# Fitting a nanobody to an HMA domain

How does a binder grip a surface where small polar side chains and backbone groups lie among scattered hydrophobic residues? Burying nonpolar groups is favorable, but polar groups that lose their water need new partners. This is the problem posed by a patch of strands and loops on an HMA domain-containing protein from Eubacteriales.

Target sequence: MNQMLCSVSGIQNKDQKTQIKNSLNKIEGVGEVGVNLATGTLDIKYNDPATEADIKNCIENTGFKIVYE

Starting nanobody: AVQLQASGGGFVQPGGSLRLSCAASGFTRNIIAMGWFRQAPGKEREFVSYIGWYDGPTYYEDSVKGRFTISRDNSKNTVYLQMNSLRAEDTATYYCAAVEISRRYKKLVEYWGQGTQVTVSS

Modelled complex:
């Protein structure tokens, strides 16, 4: 089990939380996706075949920016 | 460790304003957000607001939106909470908080300062 915990900009409401959760859950191997709106953080648990790069690309393609990882 | 010094509390009539300040010092390298929680007598501590450390996005608990504004001064490692249109239900001890990512434990860690009292009463 791999885990990515990062700070992102652009997630400020429930609709955006749902948007990013839905996008990440489409990646094969991604399991739990936690979104903390108060702190602007994502906590993503994943296994093969998902990679860190897949997750980063998904976050940015969904319209959010990783600002600390 | 991070040290947090909160100030600016006081007594105010309903409809009034106060500005809280919180200065961060010590090891601040991993901080990703700072903000405020509050605790009224007999209640659990509740979230009020956070501001992002790097690019400054803000987030507020619904009951304070439009009345409270969080801001920061990067040159002083200080966050402020401007509280307008205060109500009796805003009476609480207000705690400054900082959040960091623990890479070792892969989780968020919250640090708390001492509280400052805000009392809204006629």
């Amino acid at each position: 089990m791999n885990q990515m915990l990062c700070s992102v900009s652009g997630i400020q409401n429930k609709d955006q939380k749902t948007q990013i959760k839905n996008s990440l859950n489409k990646i094969e191997g991604v399991g739990e996706v936690g979104v903390n709106l108060a702190t602007g953080t994502l906590d993503i648990k994943y296994n093969d075949p998902a990679t860190e790069a897949d997750i980063k690309n998904c976050i940015e393609n969904t319209g959010f920016k990783i600002v600390y990882e | 460790a991070v040290q947090l010094q909160a100030s600016g509390g006081g007594f105010v009539q309903p409809g009034g304003s106060l500005r809280l300040s919180c200065a961060a010092s010590g090891f601040t390298r991993n901080i990703i957000a700072m903000g405020w929680f509050r605790q009224a007598p007999g209640k659990e501590r509740e979230f009020v607001s956070y501001i992002g450390w790097y690019d400054g996005p803000t987030y507020y608990e619904d009951s304070v939106k439009g009345r409270f504004t969080i801001s920061r001064d990067n040159s002083k490692n200080t966050v402020y909470l401007q509280m307008n249109s205060l109500r009796a239900e805003d009476t609480a001890t207000y705690y400054c908080a900082a959040v960091e990512i623990s890479r070792r434990y892969k989780k968020l860690v919250e640090y708390w300062g001492q509280g400052t009292q805000v009392t809204v009463s006629s």

All structures and binding effects described here are computed, not measured. Residues are numbered sequentially along each chain rather than by an antibody scheme.

In the starting model, the binder's CDR1 lies against target S7 and Y68, CDR2 spans the L37–T39 loop, S9, V67 and Y68, and CDR3 covers the region around L5. Each variant is compared with its parent, the best design up to that point.

## N30G and G52N

What happens when CDR1 takes N30G and CDR2 takes G52N? The pair is predicted to be advantageous and is carried forward. Binder N30 hydrogen-bonds to target Y68, which glycine only grazes. Binder G52 has no consistent contact, whereas asparagine hydrogen-bonds to target S7. Because the substitutions arrive together, neither can take the credit alone.

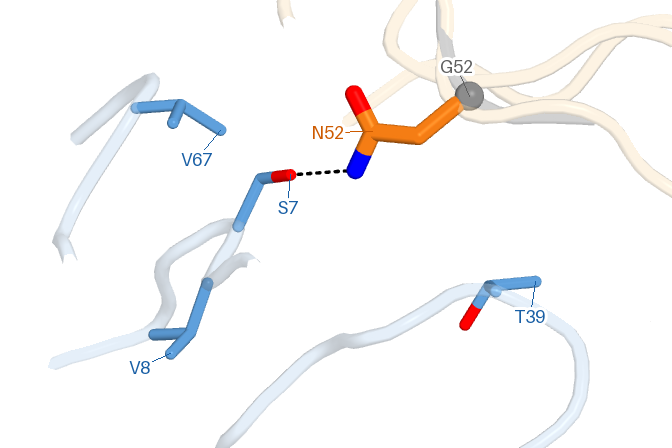
G52N near target S7, V8, T39 and V67, with the old residue gray, the new one orange and target residues blue. Here and below, any dashes link polar atoms that lie close in one sampled model; the text counts only contacts that most of the models share.

## P57N

How does P57N in CDR2 fare? Predicted binding is stronger, and this variant becomes the parent. Proline only brushes target S9 and Q12, while asparagine rests against Q12. Its amide may suit this polar loop better, and removing the proline ring may also free the backbone.

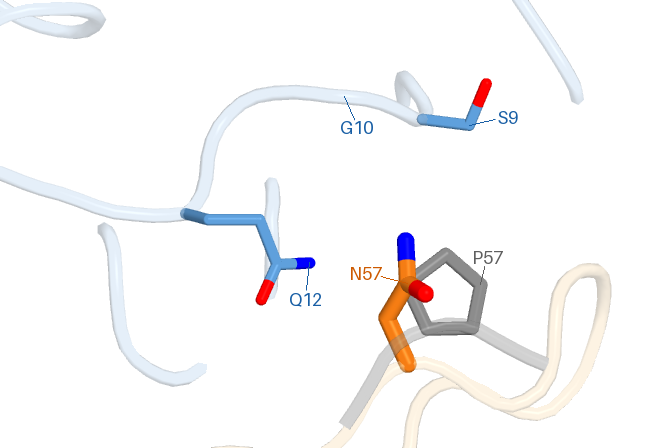
P57N beside target S9, G10 and Q12.

## I101V

What does I101V do in CDR3? It is predicted to be severely damaging, so isoleucine stays. Binder I101 nestles against target L5, C6 and Y68, but the valine variant cannot be placed reliably on the target. Being one carbon shorter, valine probably leaves this hydrophobic patch underfilled.

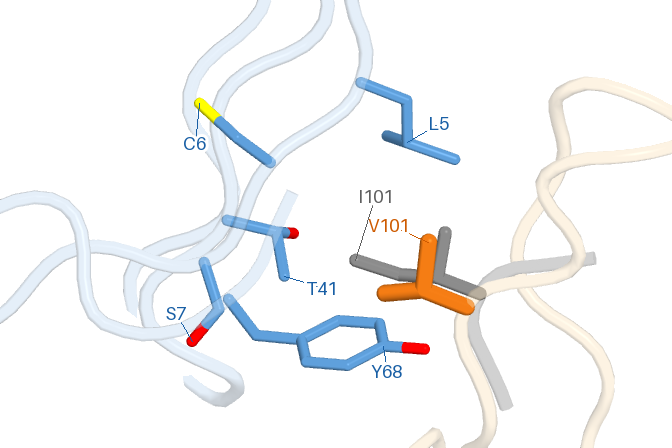
I101V with target L5, C6 and Y68.

## R103H

How does the design respond to R103H in CDR3? The substitution is predicted to be tolerated, without a gain, and the parent stands. Arginine hydrogen-bonds to the backbone of target L5 and E69 and lies against E69. Histidine keeps only the packing, which suggests that those bonds add little net benefit.

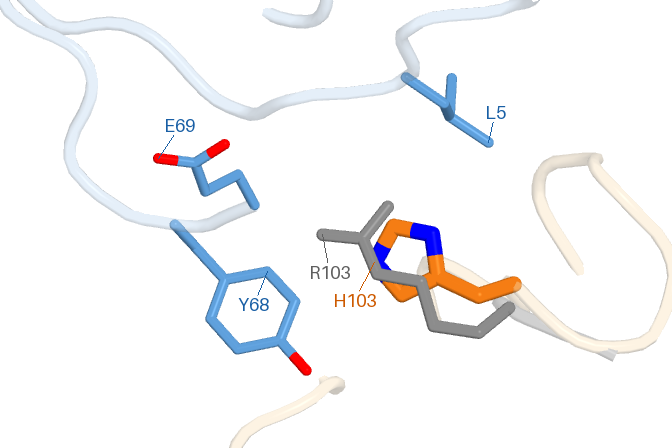
R103H near target L5, Y68 and E69.

## Y50K

What follows from Y50K in CDR2? Predicted binding is much weaker, and the variant is set aside. Tyrosine covers target A38 and T39, whereas lysine yields no dependable model of the complex. A flexible, charged chain is probably a poor replacement for a broad ring over these methyl-bearing residues.

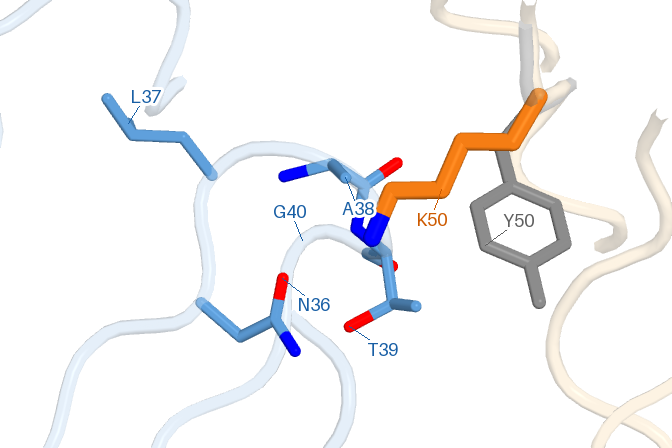
Y50K laid onto the parent's pose, near target L37, A38 and T39.

## I101W

What is the effect of I101W in CDR3? It is predicted to be highly damaging and is dropped. Isoleucine's fit against target L5, C6 and Y68 gives way to an uncertain binding arrangement. Tryptophan is also hydrophobic, so its bulk or shape is the likely problem.

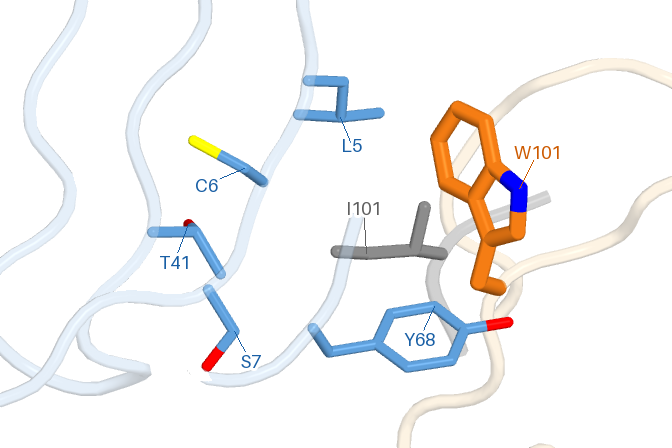
I101W superimposed on the parent's pose, with target L5, C6 and Y68.

## Y59L

Where does Y59L in CDR2 leave the design? Predicted binding is far weaker, so tyrosine remains. The ring lies against both target L37 and A38, while leucine reaches only A38. Uncovering the nonpolar L37 side chain may account for the loss.

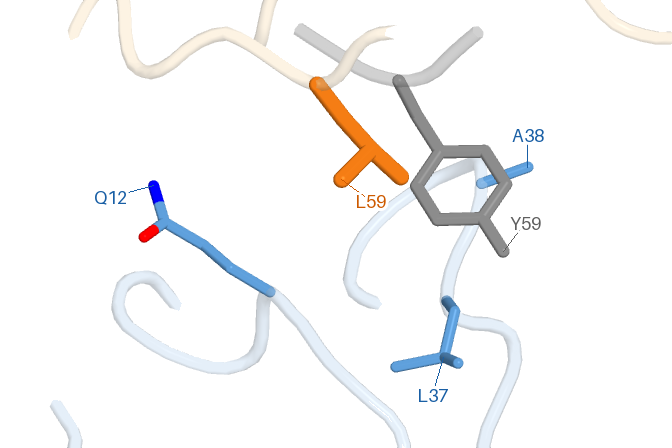
Y59L beside target Q12, L37 and A38.

## K106N

How does K106N in CDR3 compare with the parent? Predicted binding is about the same, and lysine is retained. Both residues hydrogen-bond to target Q3 through their own backbone, which plausibly makes the choice between these side chains unimportant.

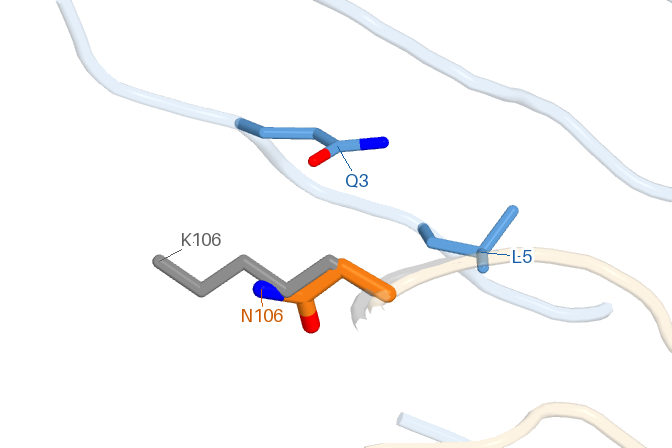
K106N near target Q3 and L5.

## D55S

What comes of D55S in CDR2? It is predicted to be advantageous and joins the parent. Aspartate touches target S9, and serine touches both S9 and V67. Elsewhere, binder A33 meets target T39, and binder N57 gains a hydrogen bond to the backbone of target G10. A smaller, neutral residue may let the loop settle closer.

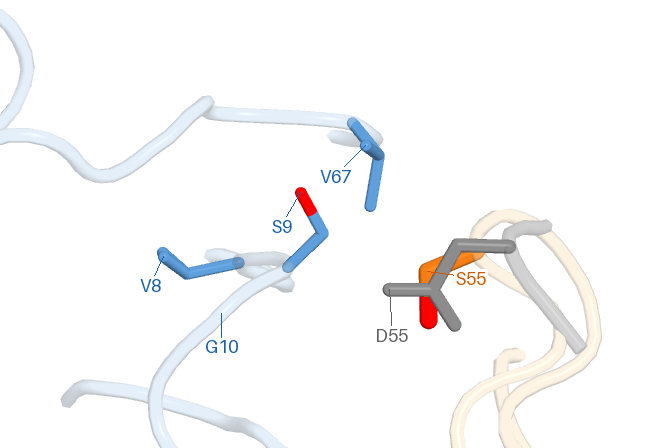
D55S among target V8, S9, G10 and V67.

## S55D and V109K

What if S55D in CDR2 is combined with V109K in CDR3? Predicted binding is much weaker, and neither is kept. Aspartate retains serine's contact with target S9 but loses V67, while neither residue at binder position 109 makes lasting contact.

Binder A33 leaves target T39, and binder N52 and N57 lose hydrogen bonds to the backbone of target T39 and G10, respectively. New contacts from binder K106 to target Q3 and binder L108 to target L5 apparently do not compensate. Undoing D55S probably contributes, but the share due to V109K is unknown.

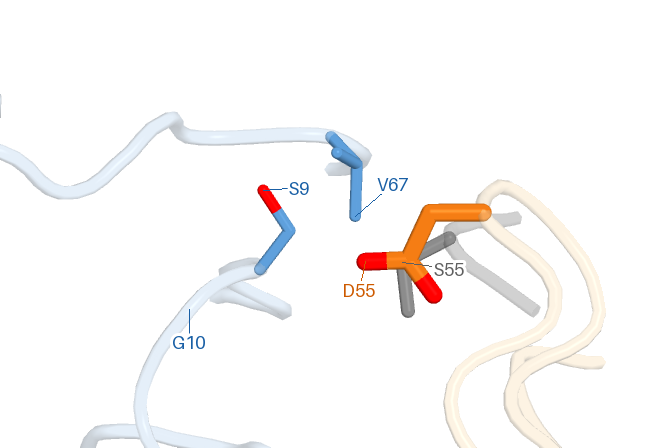
S55D with target S9, G10 and V67.

## V99L

How does V99L in CDR3 turn out? It is predicted to be severely damaging, so the parent is unchanged. Valine sits against target T39, but with leucine no convincing complex emerges. The longer, differently branched side chain may crowd a tight space.

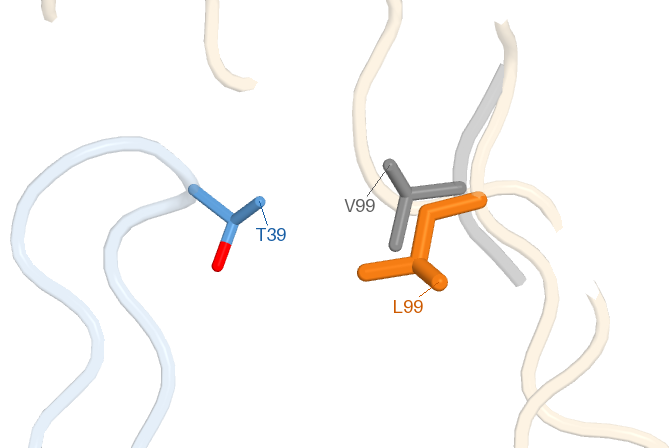
V99L laid onto the parent's pose beside target T39.

## N52R

What does N52R do in CDR2? Predicted binding is stronger, making this variant the parent. Asparagine hydrogen-bonds to target S7 and the backbone of T39. Arginine instead bonds to target Q12 and the backbone of I11, L37 and A38, and lies along T39 and G40. Reaching the backbone around A38 may be what helps.

Binder I32, Y59 and R103 also gain packing against target T39, Q12 and E69, respectively, while binder S55 and N57 lose theirs against target V67 and Q12.

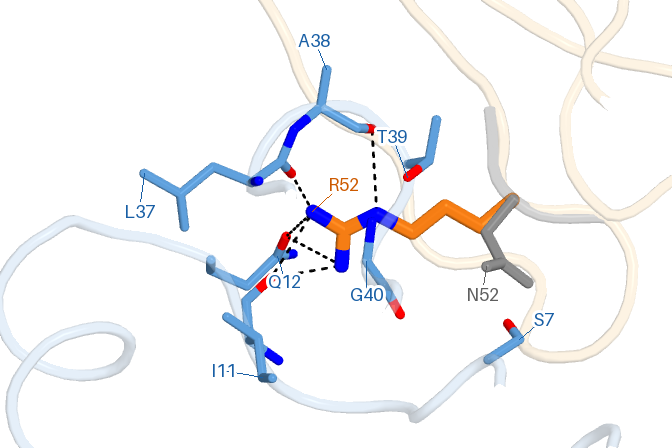
N52R amid target S7, I11, Q12 and L37–G40.

## A33Y

What is the result of A33Y in CDR1? It is predicted to be very damaging, and alanine stays. Alanine only skims target T39, and the tyrosine variant has no reliable placement. A light contact need not mean spare room, and the ring probably does not fit.

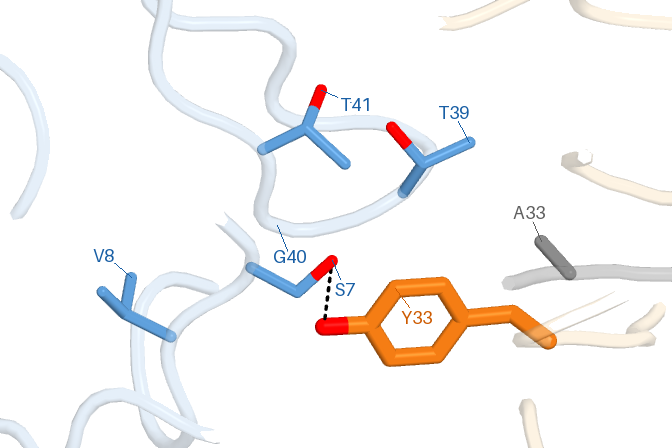
A33Y near target S7, V8 and T39–T41.

## Y54W and V99N

How do Y54W in CDR2 and V99N in CDR3 fare together? Predicted binding is far weaker, and both are discarded. Binder position 54 still meets target V67 and Y68, and binder position 99 still meets target T39. The contacts do not explain the loss, and neither substitution can be singled out.

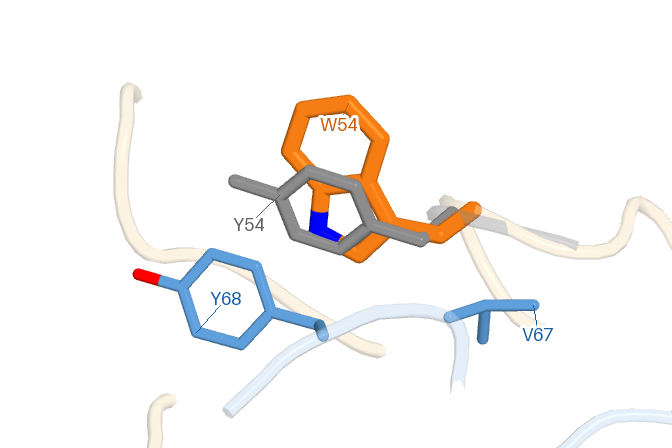
Y54W beside target V67 and Y68.

## R52H

What happens with R52H in CDR2? It is predicted to be tolerated, though the parent keeps arginine. Of arginine's contacts, histidine preserves the hydrogen bond to the target A38 backbone and the packing against T39. Binder L108 gains contact with target L5, while binder I32 and Y59 part from target T39 and Q12. Arginine's wider network therefore seems dispensable.

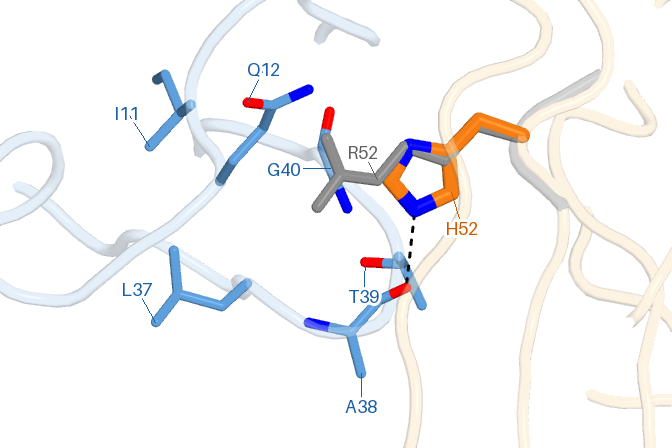
R52H with target I11, Q12 and L37–G40.

## I101L

Where does I101L in CDR3 rank? Predicted binding is essentially unchanged, and isoleucine is retained. Leucine meets the same target residues, L5, C6 and Y68, suggesting that hydrophobic volume matters more here than branching. Binder L108 picks up target L5 and T41, binder I32 releases target T39 and T41, and binder R103 loses its bond to the target L5 backbone.

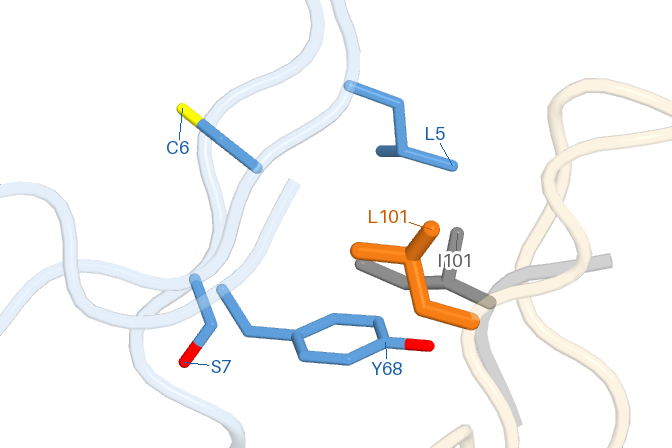
I101L among target L5, C6, S7 and Y68.

## K107E

What does the charge reversal K107E do in CDR3? It is predicted to be tolerated but is not carried forward. Lysine and glutamate both merely graze target L5, so either charge probably stays in water.

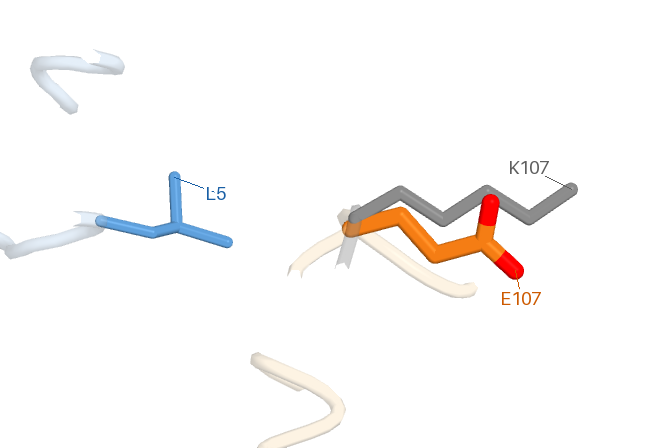
K107E near target L5.

## I101T

How does the design take I101T in CDR3? Predicted binding is much weaker, and the parent stands. Isoleucine covers target L5, C6 and Y68, whereas threonine gives no trustworthy bound model. It is both smaller and more polar, and either property could spoil the fit.

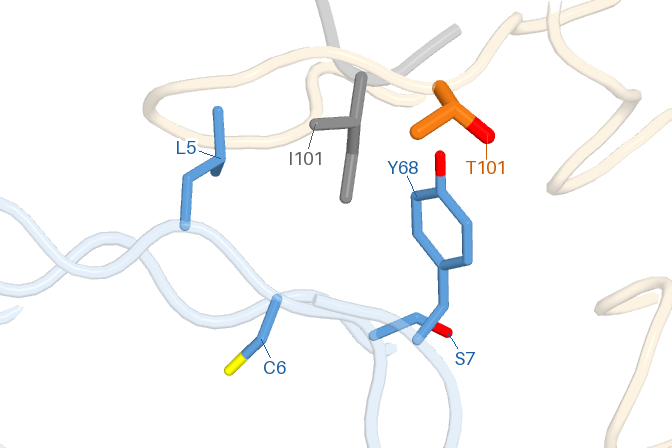
I101T overlaid on the parent's pose, with target L5, C6, S7 and Y68.

## R29K

What follows from R29K in CDR1? Predicted binding is about level with the parent's, and arginine stays. Both residues are positively charged and make only glancing contact with target Y68, consistent with a peripheral role.

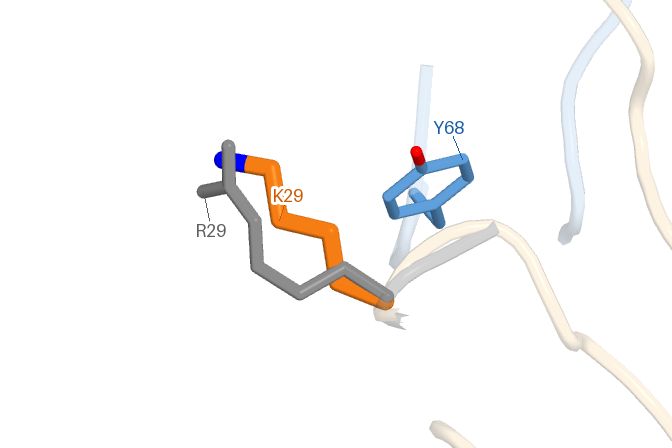
R29K beside target Y68.

## The best design

The best design carries N30G, G52R (by way of asparagine), D55S and P57N. Its predicted binding is far stronger than that of the starting nanobody, and its interface is modelled with confidence.

Final sequence: AVQLQASGGGFVQPGGSLRLSCAASGFTRGIIAMGWFRQAPGKEREFVSYIRWYSGNTYYEDSVKGRFTISRDNSKNTVYLQMNSLRAEDTATYYCAAVEISRRYKKLVEYWGQGTQVTVSS

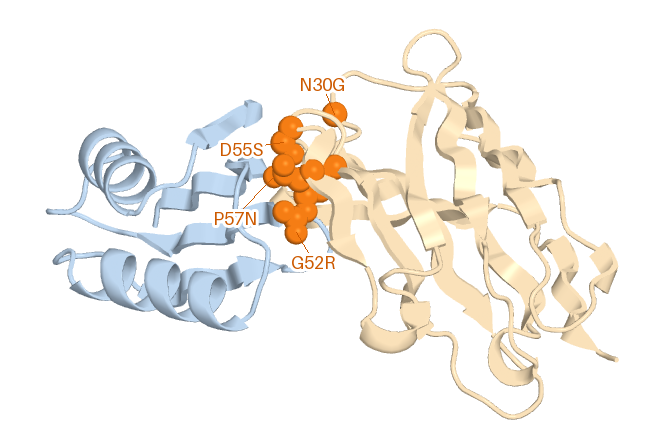
The whole final complex, with the target pale blue, the binder pale orange and side chains that differ from the start as orange spheres.

## What this target wants from a binder

The predictions favor closely sized nonpolar contacts. Binder position 101 suits isoleucine or leucine against target L5, C6 and Y68. Over the target's L37–T39 loop, they favor the binder's aromatic Y50 and Y59 alongside its compact V99 and A33.

Polar CDR2 residues complete the modelled fit: arginine or histidine at binder position 52 to reach the target A38 backbone, a small neutral serine at 55 beside target S9, and asparagine at 57 by target G10. Binder positions 29, 103, 106 and 107 each accept the one alternative tried.

The predictions argue against shrinking binder position 101, making it polar or filling it with tryptophan. They also disfavor extra bulk at 33 or 99, lysine at 50, leucine at 59 and aspartate at 55.